# Reading a nanobody interface on serine acetyltransferase

Our starting design is a nanobody that sits with all three CDR loops against strands and loops of bacterial serine acetyltransferase. Every structure and binding outcome here comes from a model, and none is measured.

Target sequence: MLKLLGVEIPRPVKIGEDFELAHGGFGVVIHPSTTIGNRVKVYPGVTLGRADIFRPVKQSQFEGIVVEDDAILCPGAKILCKEGVLRVGSGSVIGANAVLLESTGVNEIWAGVPARCVGMRDGDI

Starting nanobody: QLQLVESGGGLVQAGGSMRLSCAASRNLVASVTGWHRQAPGKQRELVAKIDFKKATYADSVKGRFTISRDNTKNTVYLQMNSLKVEDTAVYYCAARPGSSTPAYWGQGTQVTVSS

Folding the sequences together gives this model.
């Protein structure tokens, strides 16, 4: 088994129990104003960040990102919040290389660029 | 599987203060957590909640009650100041693992404010 170098998570990020940073989290970028719930899985190449990075911070309406319990962020997913708080809903799956620009509901599967809801996760996730 | 246990209730004189605690069996960092109360003959009502960075209060308690959370102890607090007889109720801790999920409830703790 290859060991992957982990990505250091910024100190302000709050994380619940049983967080899984798959494969050492190579290439993961997490904005400091992020909260991660319990049993969340994050795969390599995931980005949690501002959609408005071209704006000075003082002009941004970005407030934060919340990844709710049991969510799965598949490899390369980009979670990009323009303003306010973006929520990856409890149990939702953000597909590989998807670009999520809005909050999801509960147990939804999102895919594509820009991501859209393409299904529901089965009840016993 | 989330268990919530309230403590800190009891008898207090009007004008006094009291702090309620709610110990959770799991981390609540991404949860919406808060306090509700039910007075005799009345429906259960929201008193205060924390969602992400934002605290919200019922109009009847604004300026007198403060909700806070200690994520290292998995505990939510309700500081109640300037208590009134009308604050007499059973106080319940509640938590939602996600903003749209059903809530888990504690067993409740009695607060009695005497004049």
């Amino acid at each position: 088994m290859l060991k992957l170098l982990g990505v250091e998570i910024p100190r302000p990020v709050k994380i619940g129990e049983d967080f899984e940073l798959a494969h050492g989290g190579f290439g993961v970028v997490i904005h400091p104003s992020t909260t991660i719930g319990n049993r969340v899985k994050v795969y390599p190449g995931v980005t949690l960040g501002r959609a408005d990075i071209f704006r000075p911070v003082k002009q941004s309406q970005f407030e934060g990102i919340v990844v709710e319990d049991d969510a799965i962020l598949c490899p390369g997913a980009k979670i990009l919040c323009k303003e306010g708080v973006l929520r990856v809903g409890s149990g939702s799956v953000i597909g590989a290389n998807a670009v999520l620009l809005e909050s999801t509901g509960v147990n939804e599967i999102w895919a594509g660029v820009p991501a859209r809801c393409v299904g529901m996760r089965d009840g016993d996730i | 599987q989330l268990q919530l246990v309230e403590s800190g209730g009891g008898l207090v004189q009007a004008g006094g203060s009291m702090r309620l605690s709610c110990a959770a069996s799991r981390n609540l960092v991404a949860s919406v957590t808060g306090w509700h109360r039910q007075a005799p003959g009345k429906q259960r009502e929201l008193v205060a909640k924390i969602d992400f960075k934002k605290a919200t209060y019922a109009d009847s308690v604004k300026g007198r009650f403060t909700i806070s959370r200690d994520n290292t102890k998995n505990t939510v607090y309700l500081q109640m100041n300037s208590l009134k007889v009308e604050d007499t109720a059973v106080y319940y801790c509640a938590a939602r693992p996600g903003s749209s999920t059903p809530a888990y409830w504690g067993q409740g703790t009695q607060v009695t404010v005497s004049s």

Numbering runs sequentially along each chain, not by an antibody scheme. In CDR1, N27 rests against target E17 and makes a backbone hydrogen bond to target N38, while V29 lies on target K14 and T35. In CDR2, D51 forms a salt bridge with target R87, and F52 covers target T35, G64, V66 and V85. In CDR3, S99 hydrogen-bonds to target E68.

Each variant is compared with the working design, the best so far, and only improvements carry forward.

## Contacts across the three loops

Q: Does binding survive N27H intact?

A: No, predicted binding weakens. The variant cannot be placed reliably, but a bulkier ring may fit poorly where asparagine meets target E17 and N38.

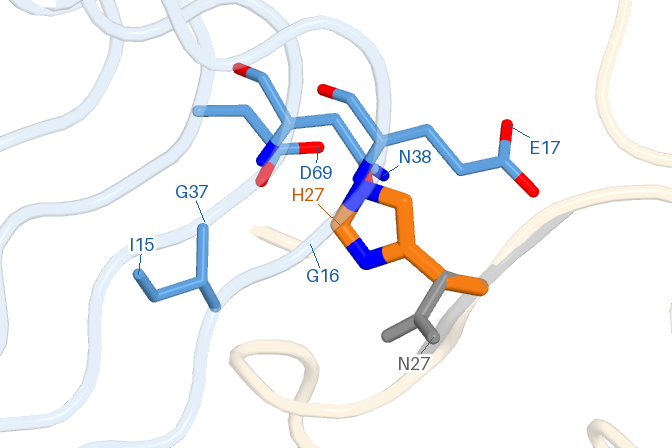
N27H overlaid on the earlier pose near target E17 and N38, with the old side chain gray, the new one orange and target residues blue. Each close-up shows one of several predicted models, with close polar atoms joined by dashes; some don't hold up in repeat predictions, and the text doesn't count them.

Q: Is L28I with T101M favourable or unfavourable for binding?

A: Favourable, the model says, and both replacements enter the working design. Binder position 28 makes no lasting contact before or after. T101 only grazes target S90 and V106, whereas M101 settles against both. Methionine's longer, nonpolar reach is a plausible cause, though neither replacement is tested alone.

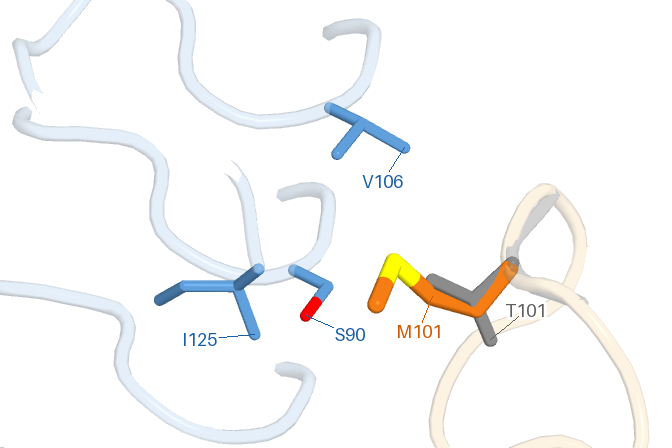
T101M beside target S90, V106 and I125.

Q: Does the variant with F52H and R96Y lose affinity?

A: Yes, predicted affinity falls, and the pose is uncertain. Binder R96 has no stable contact to lose, so suspicion falls on putting polar histidine against target V66 and V85.

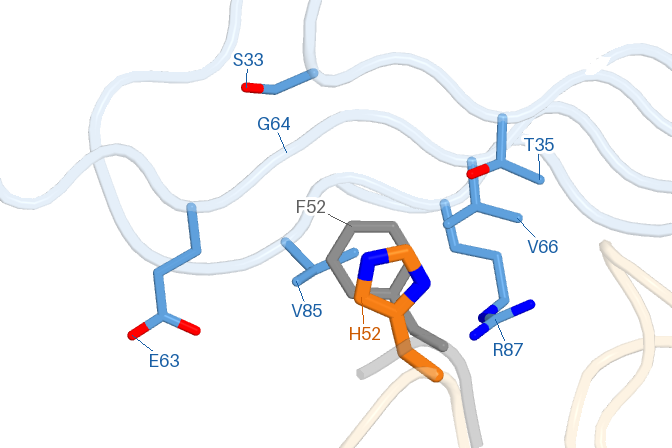
F52H near target T35, G64, V66 and V85.

Q: Does binding survive F52H with S100D intact?

A: No, it is predicted to weaken greatly, with no dependable pose. Besides altering the F52 contact, this puts a charge where S100 brushes hydrophobic target V106. Both replacements could contribute.

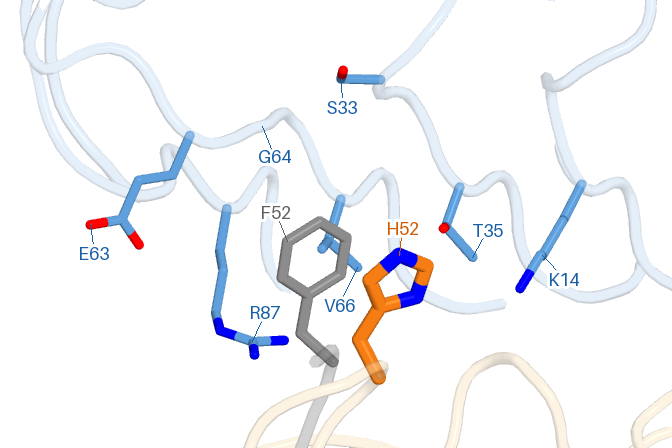
F52H overlaid on the earlier pose near target T35, G64 and V66.

## Along CDR3

Q: Is P102L favourable or unfavourable?

A: Strongly unfavourable in the prediction. Binder P102 has no steady partner and the variant's placement is unclear, so contacts offer no explanation. Proline restricts the backbone, and loop shape may matter in this sequence.

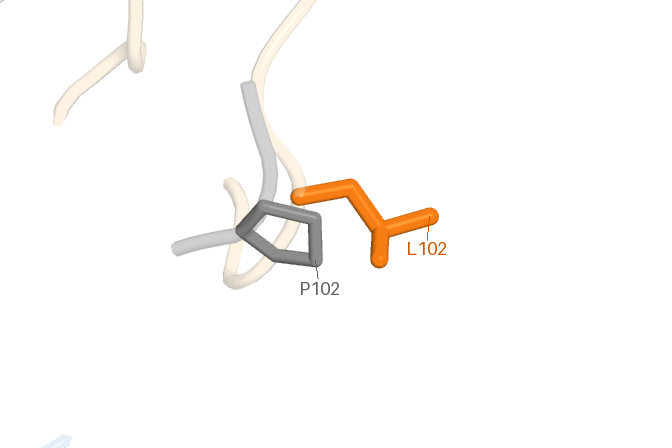
P102L overlaid on the earlier pose, with no target residue close enough to draw.

Q: Does the variant with S100G and M101S lose affinity?

A: Yes, computed affinity drops, leaving the pose in doubt. Serine probably cannot reproduce methionine's packing against target S90 and V106. Glycine also removes a side chain near that valine and may loosen the loop.

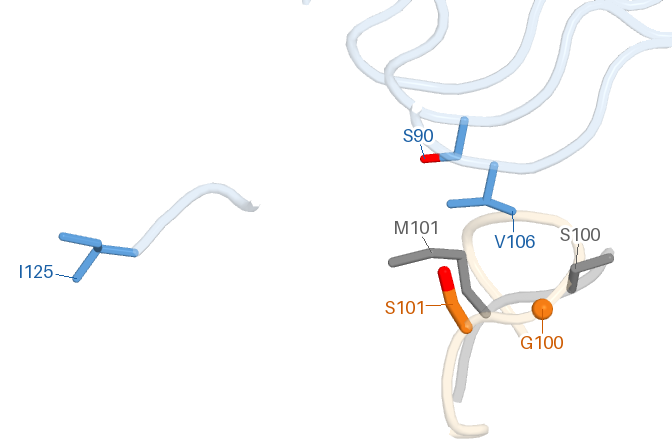
S100G and M101S near target S90, V106 and I125.

Q: Does binding survive S99Y intact?

A: No, modelled binding weakens sharply, and no clear pose emerges. Tyrosine keeps a hydroxyl but holds it much farther out, probably spoiling serine's close hydrogen bonding with target E68.

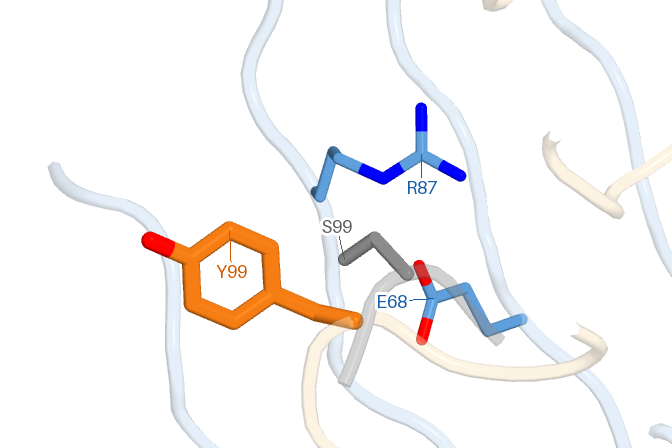
S99Y beside target E68 and R87.

## CDR1 and its neighbouring loops

Q: Is R26H with K53Y favourable or unfavourable?

A: Very unfavourable, by prediction. Binder R26 skims target E17, and K53 skims target S33 and E63. Removing positive charges near two glutamates may cost attraction, although no trustworthy pose confirms this.

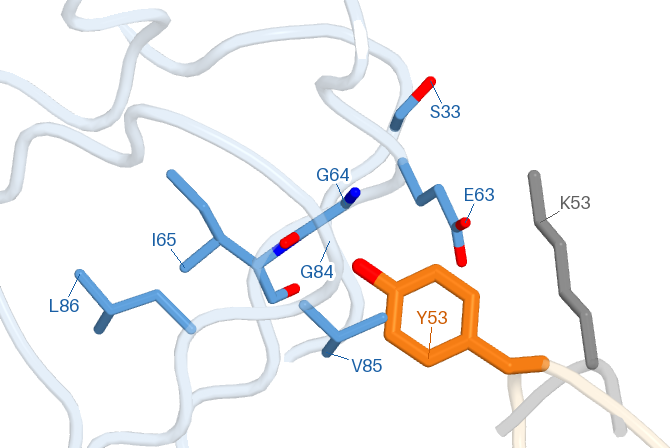
K53Y overlaid on the earlier pose near target S33, E63 and V85.

Q: Does the variant with A30T and G98H lose affinity?

A: Yes, the predicted loss is large and the placement uncertain. Binder A30 lightly meets target T35 to G37, V66, V67 and D69, while G98 lies by target E68. Either spot may lack room for more bulk.

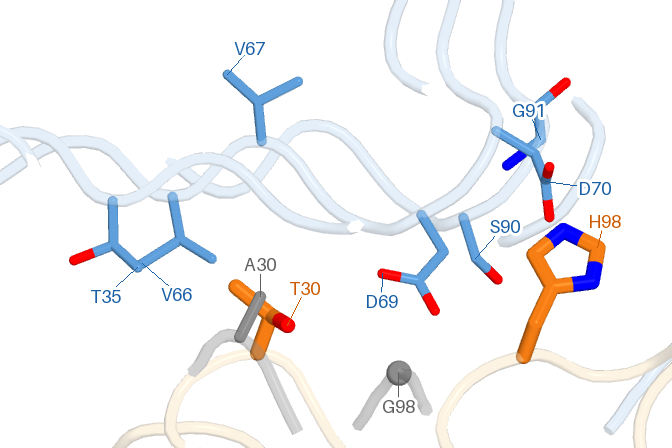
A30T and G98H near target T35, V66, D69 and S90.

Q: Does binding survive R26K with A30L intact?

A: No, it is expected to be far weaker, with no settled pose. Lysine preserves the charge near target E17, so crowding by leucine in alanine's close quarters seems the likelier cause.

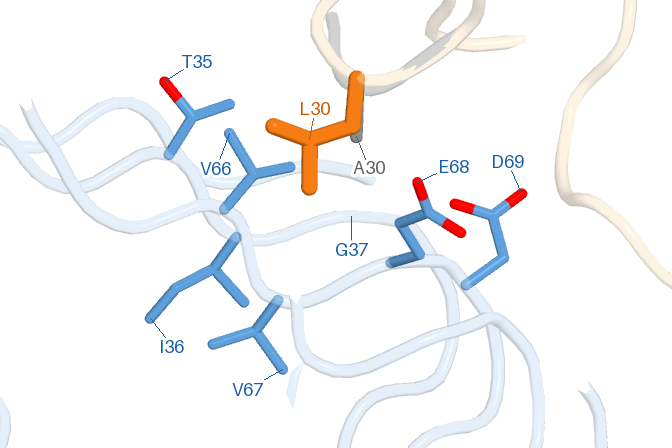
A30L overlaid on the earlier pose near target T35, G37, V66 and D69.

Q: Is V29L with F52Y favourable or unfavourable?

A: Strongly unfavourable in the model, which cannot place the variant with confidence. Leucine reaches farther than valine at target K14 and T35, and tyrosine brings a hydroxyl to the patch around target V66. Either could upset a close fit.

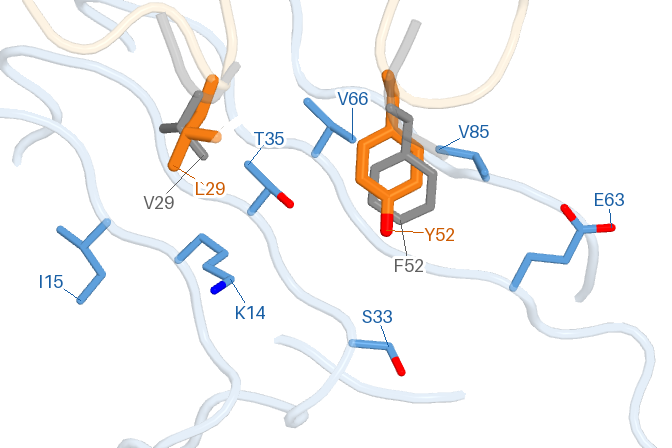
V29L and F52Y near target K14, T35, V66 and V85.

Q: Does the variant with V29T and M101S lose affinity?

A: Yes, predicted affinity falls steeply, and the pose is unresolved. Threonine is valine's size but adds polarity against target K14 and T35, while serine shortens the reach toward target V106. Two packing contacts may suffer together.

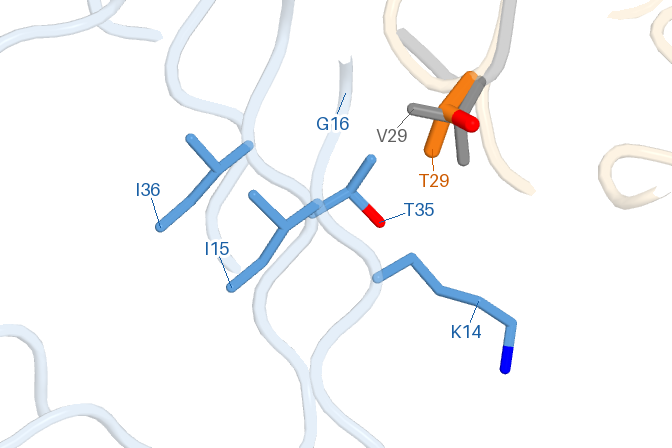
V29T beside target K14, I15 and T35.

## Around the edges of the contact surface

Q: Does binding survive A55I intact?

A: Yes, and predicted binding improves, so A55I joins the working design. Neither side chain holds a contact with the target, leaving the gain unexplained. Isoleucine might support CDR2 from within the nanobody.

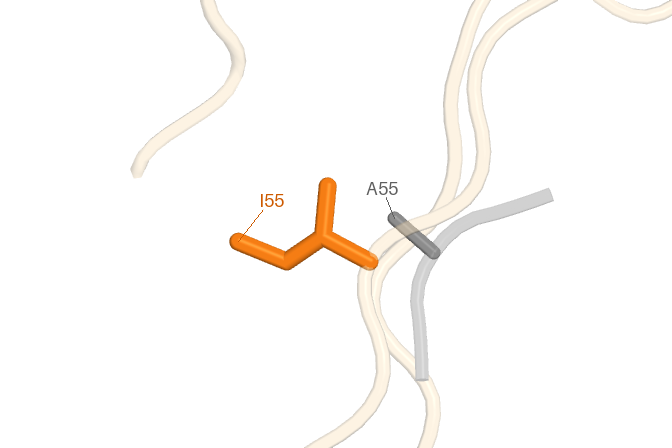
A55I, with no target residue close enough to draw.

Q: Is S31M favourable or unfavourable?

A: Unfavourable, as computed. Binder S31 has no regular partner, and methionine only brushes target N38 and D69. These polar residues probably offer little to a greasy side chain.

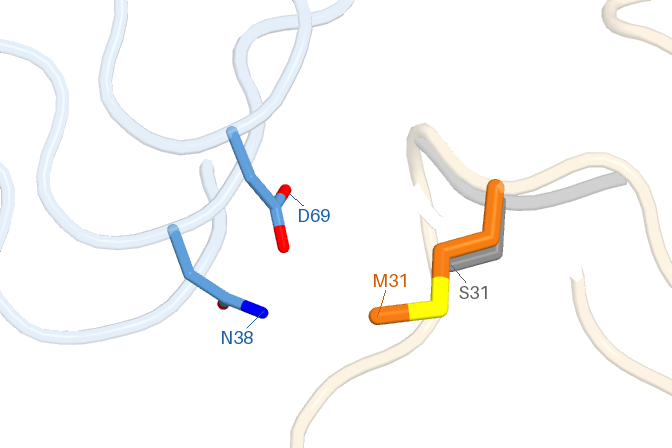
S31M near target N38 and D69.

Q: Does the variant with S31M and P102L lose affinity?

A: No, it gains greatly in predicted affinity, and both replacements are kept. Neither position contacts the target steadily before or after, but the interface shifts elsewhere. Binder G98 gains a backbone hydrogen bond to target E68, and F52 trades target T35 for E63. Binder P97 takes over from M101 against target S90, and S99 stops packing against target R87.

Each replacement fared worse alone, although P102L was tried before A55I arrived. Their effects seem to depend on context, perhaps through the way the loops settle together.

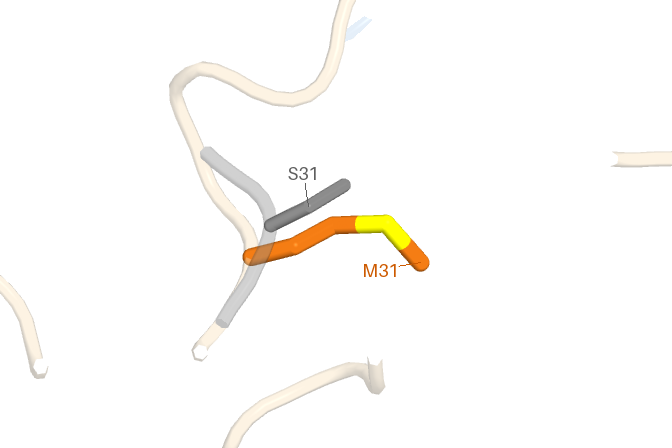
S31M, with no target residue close enough to draw.

## CDR1 packing and the CDR2 salt bridge

Q: Does binding survive V29W with D51E intact?

A: No, predicted binding weakens greatly. Binder E51 keeps the salt bridge to target R87, but W29 merely grazes target T35, where valine lay against both K14 and T35. Binder S99 also loses its packing with target G89. An oversized tryptophan is the likelier cause, though the longer acid may contribute.

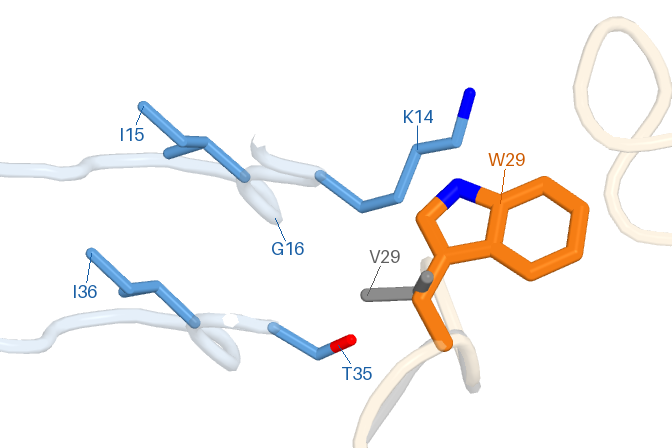
V29W near target K14, G16 and T35.

## The whole interface

The best design carries L28I, S31M, A55I, T101M and P102L. It is predicted to bind far better than the start, with a confidently modelled interface.

Final nanobody: QLQLVESGGGLVQAGGSMRLSCAASRNIVAMVTGWHRQAPGKQRELVAKIDFKKITYADSVKGRFTISRDNTKNTVYLQMNSLKVEDTAVYYCAARPGSSMLAYWGQGTQVTVSS

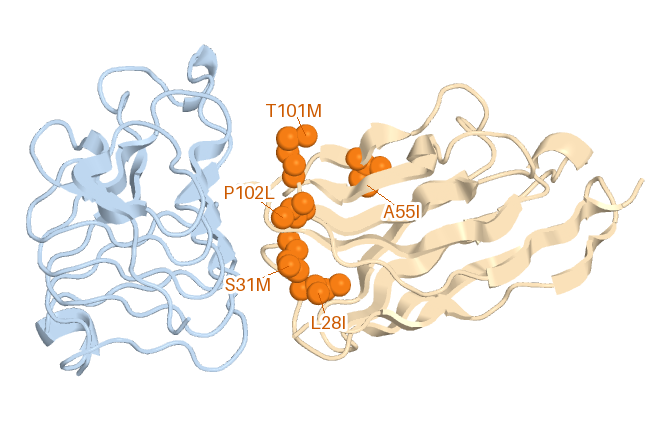
The final complex, with the target pale blue, the binder pale orange and side chains that differ from the start as orange spheres.

So what does this target want? In CDR1, the predictions favour R26 for a salt bridge with target E17, N27 with backbone hydrogen bonds to target E17 and N38, and compact, nonpolar V29 against target K14 and T35. In CDR2, they favour acidic D51 opposite target R87 and the nonpolar ring of F52 over target V66 and V85. In CDR3, they favour P97 against target S90, with small G98 and S99 hydrogen-bonding to target E68.

Around that core, they prefer I55, I28 with M101, and M31 together with L102. They argue against extra bulk at binder positions 27, 29, 30, 98 and 99, polar rings at 52, and losing positive charge at 26 and 53. Much of that advice rests on paired replacements, so the share owed to each position remains an inference.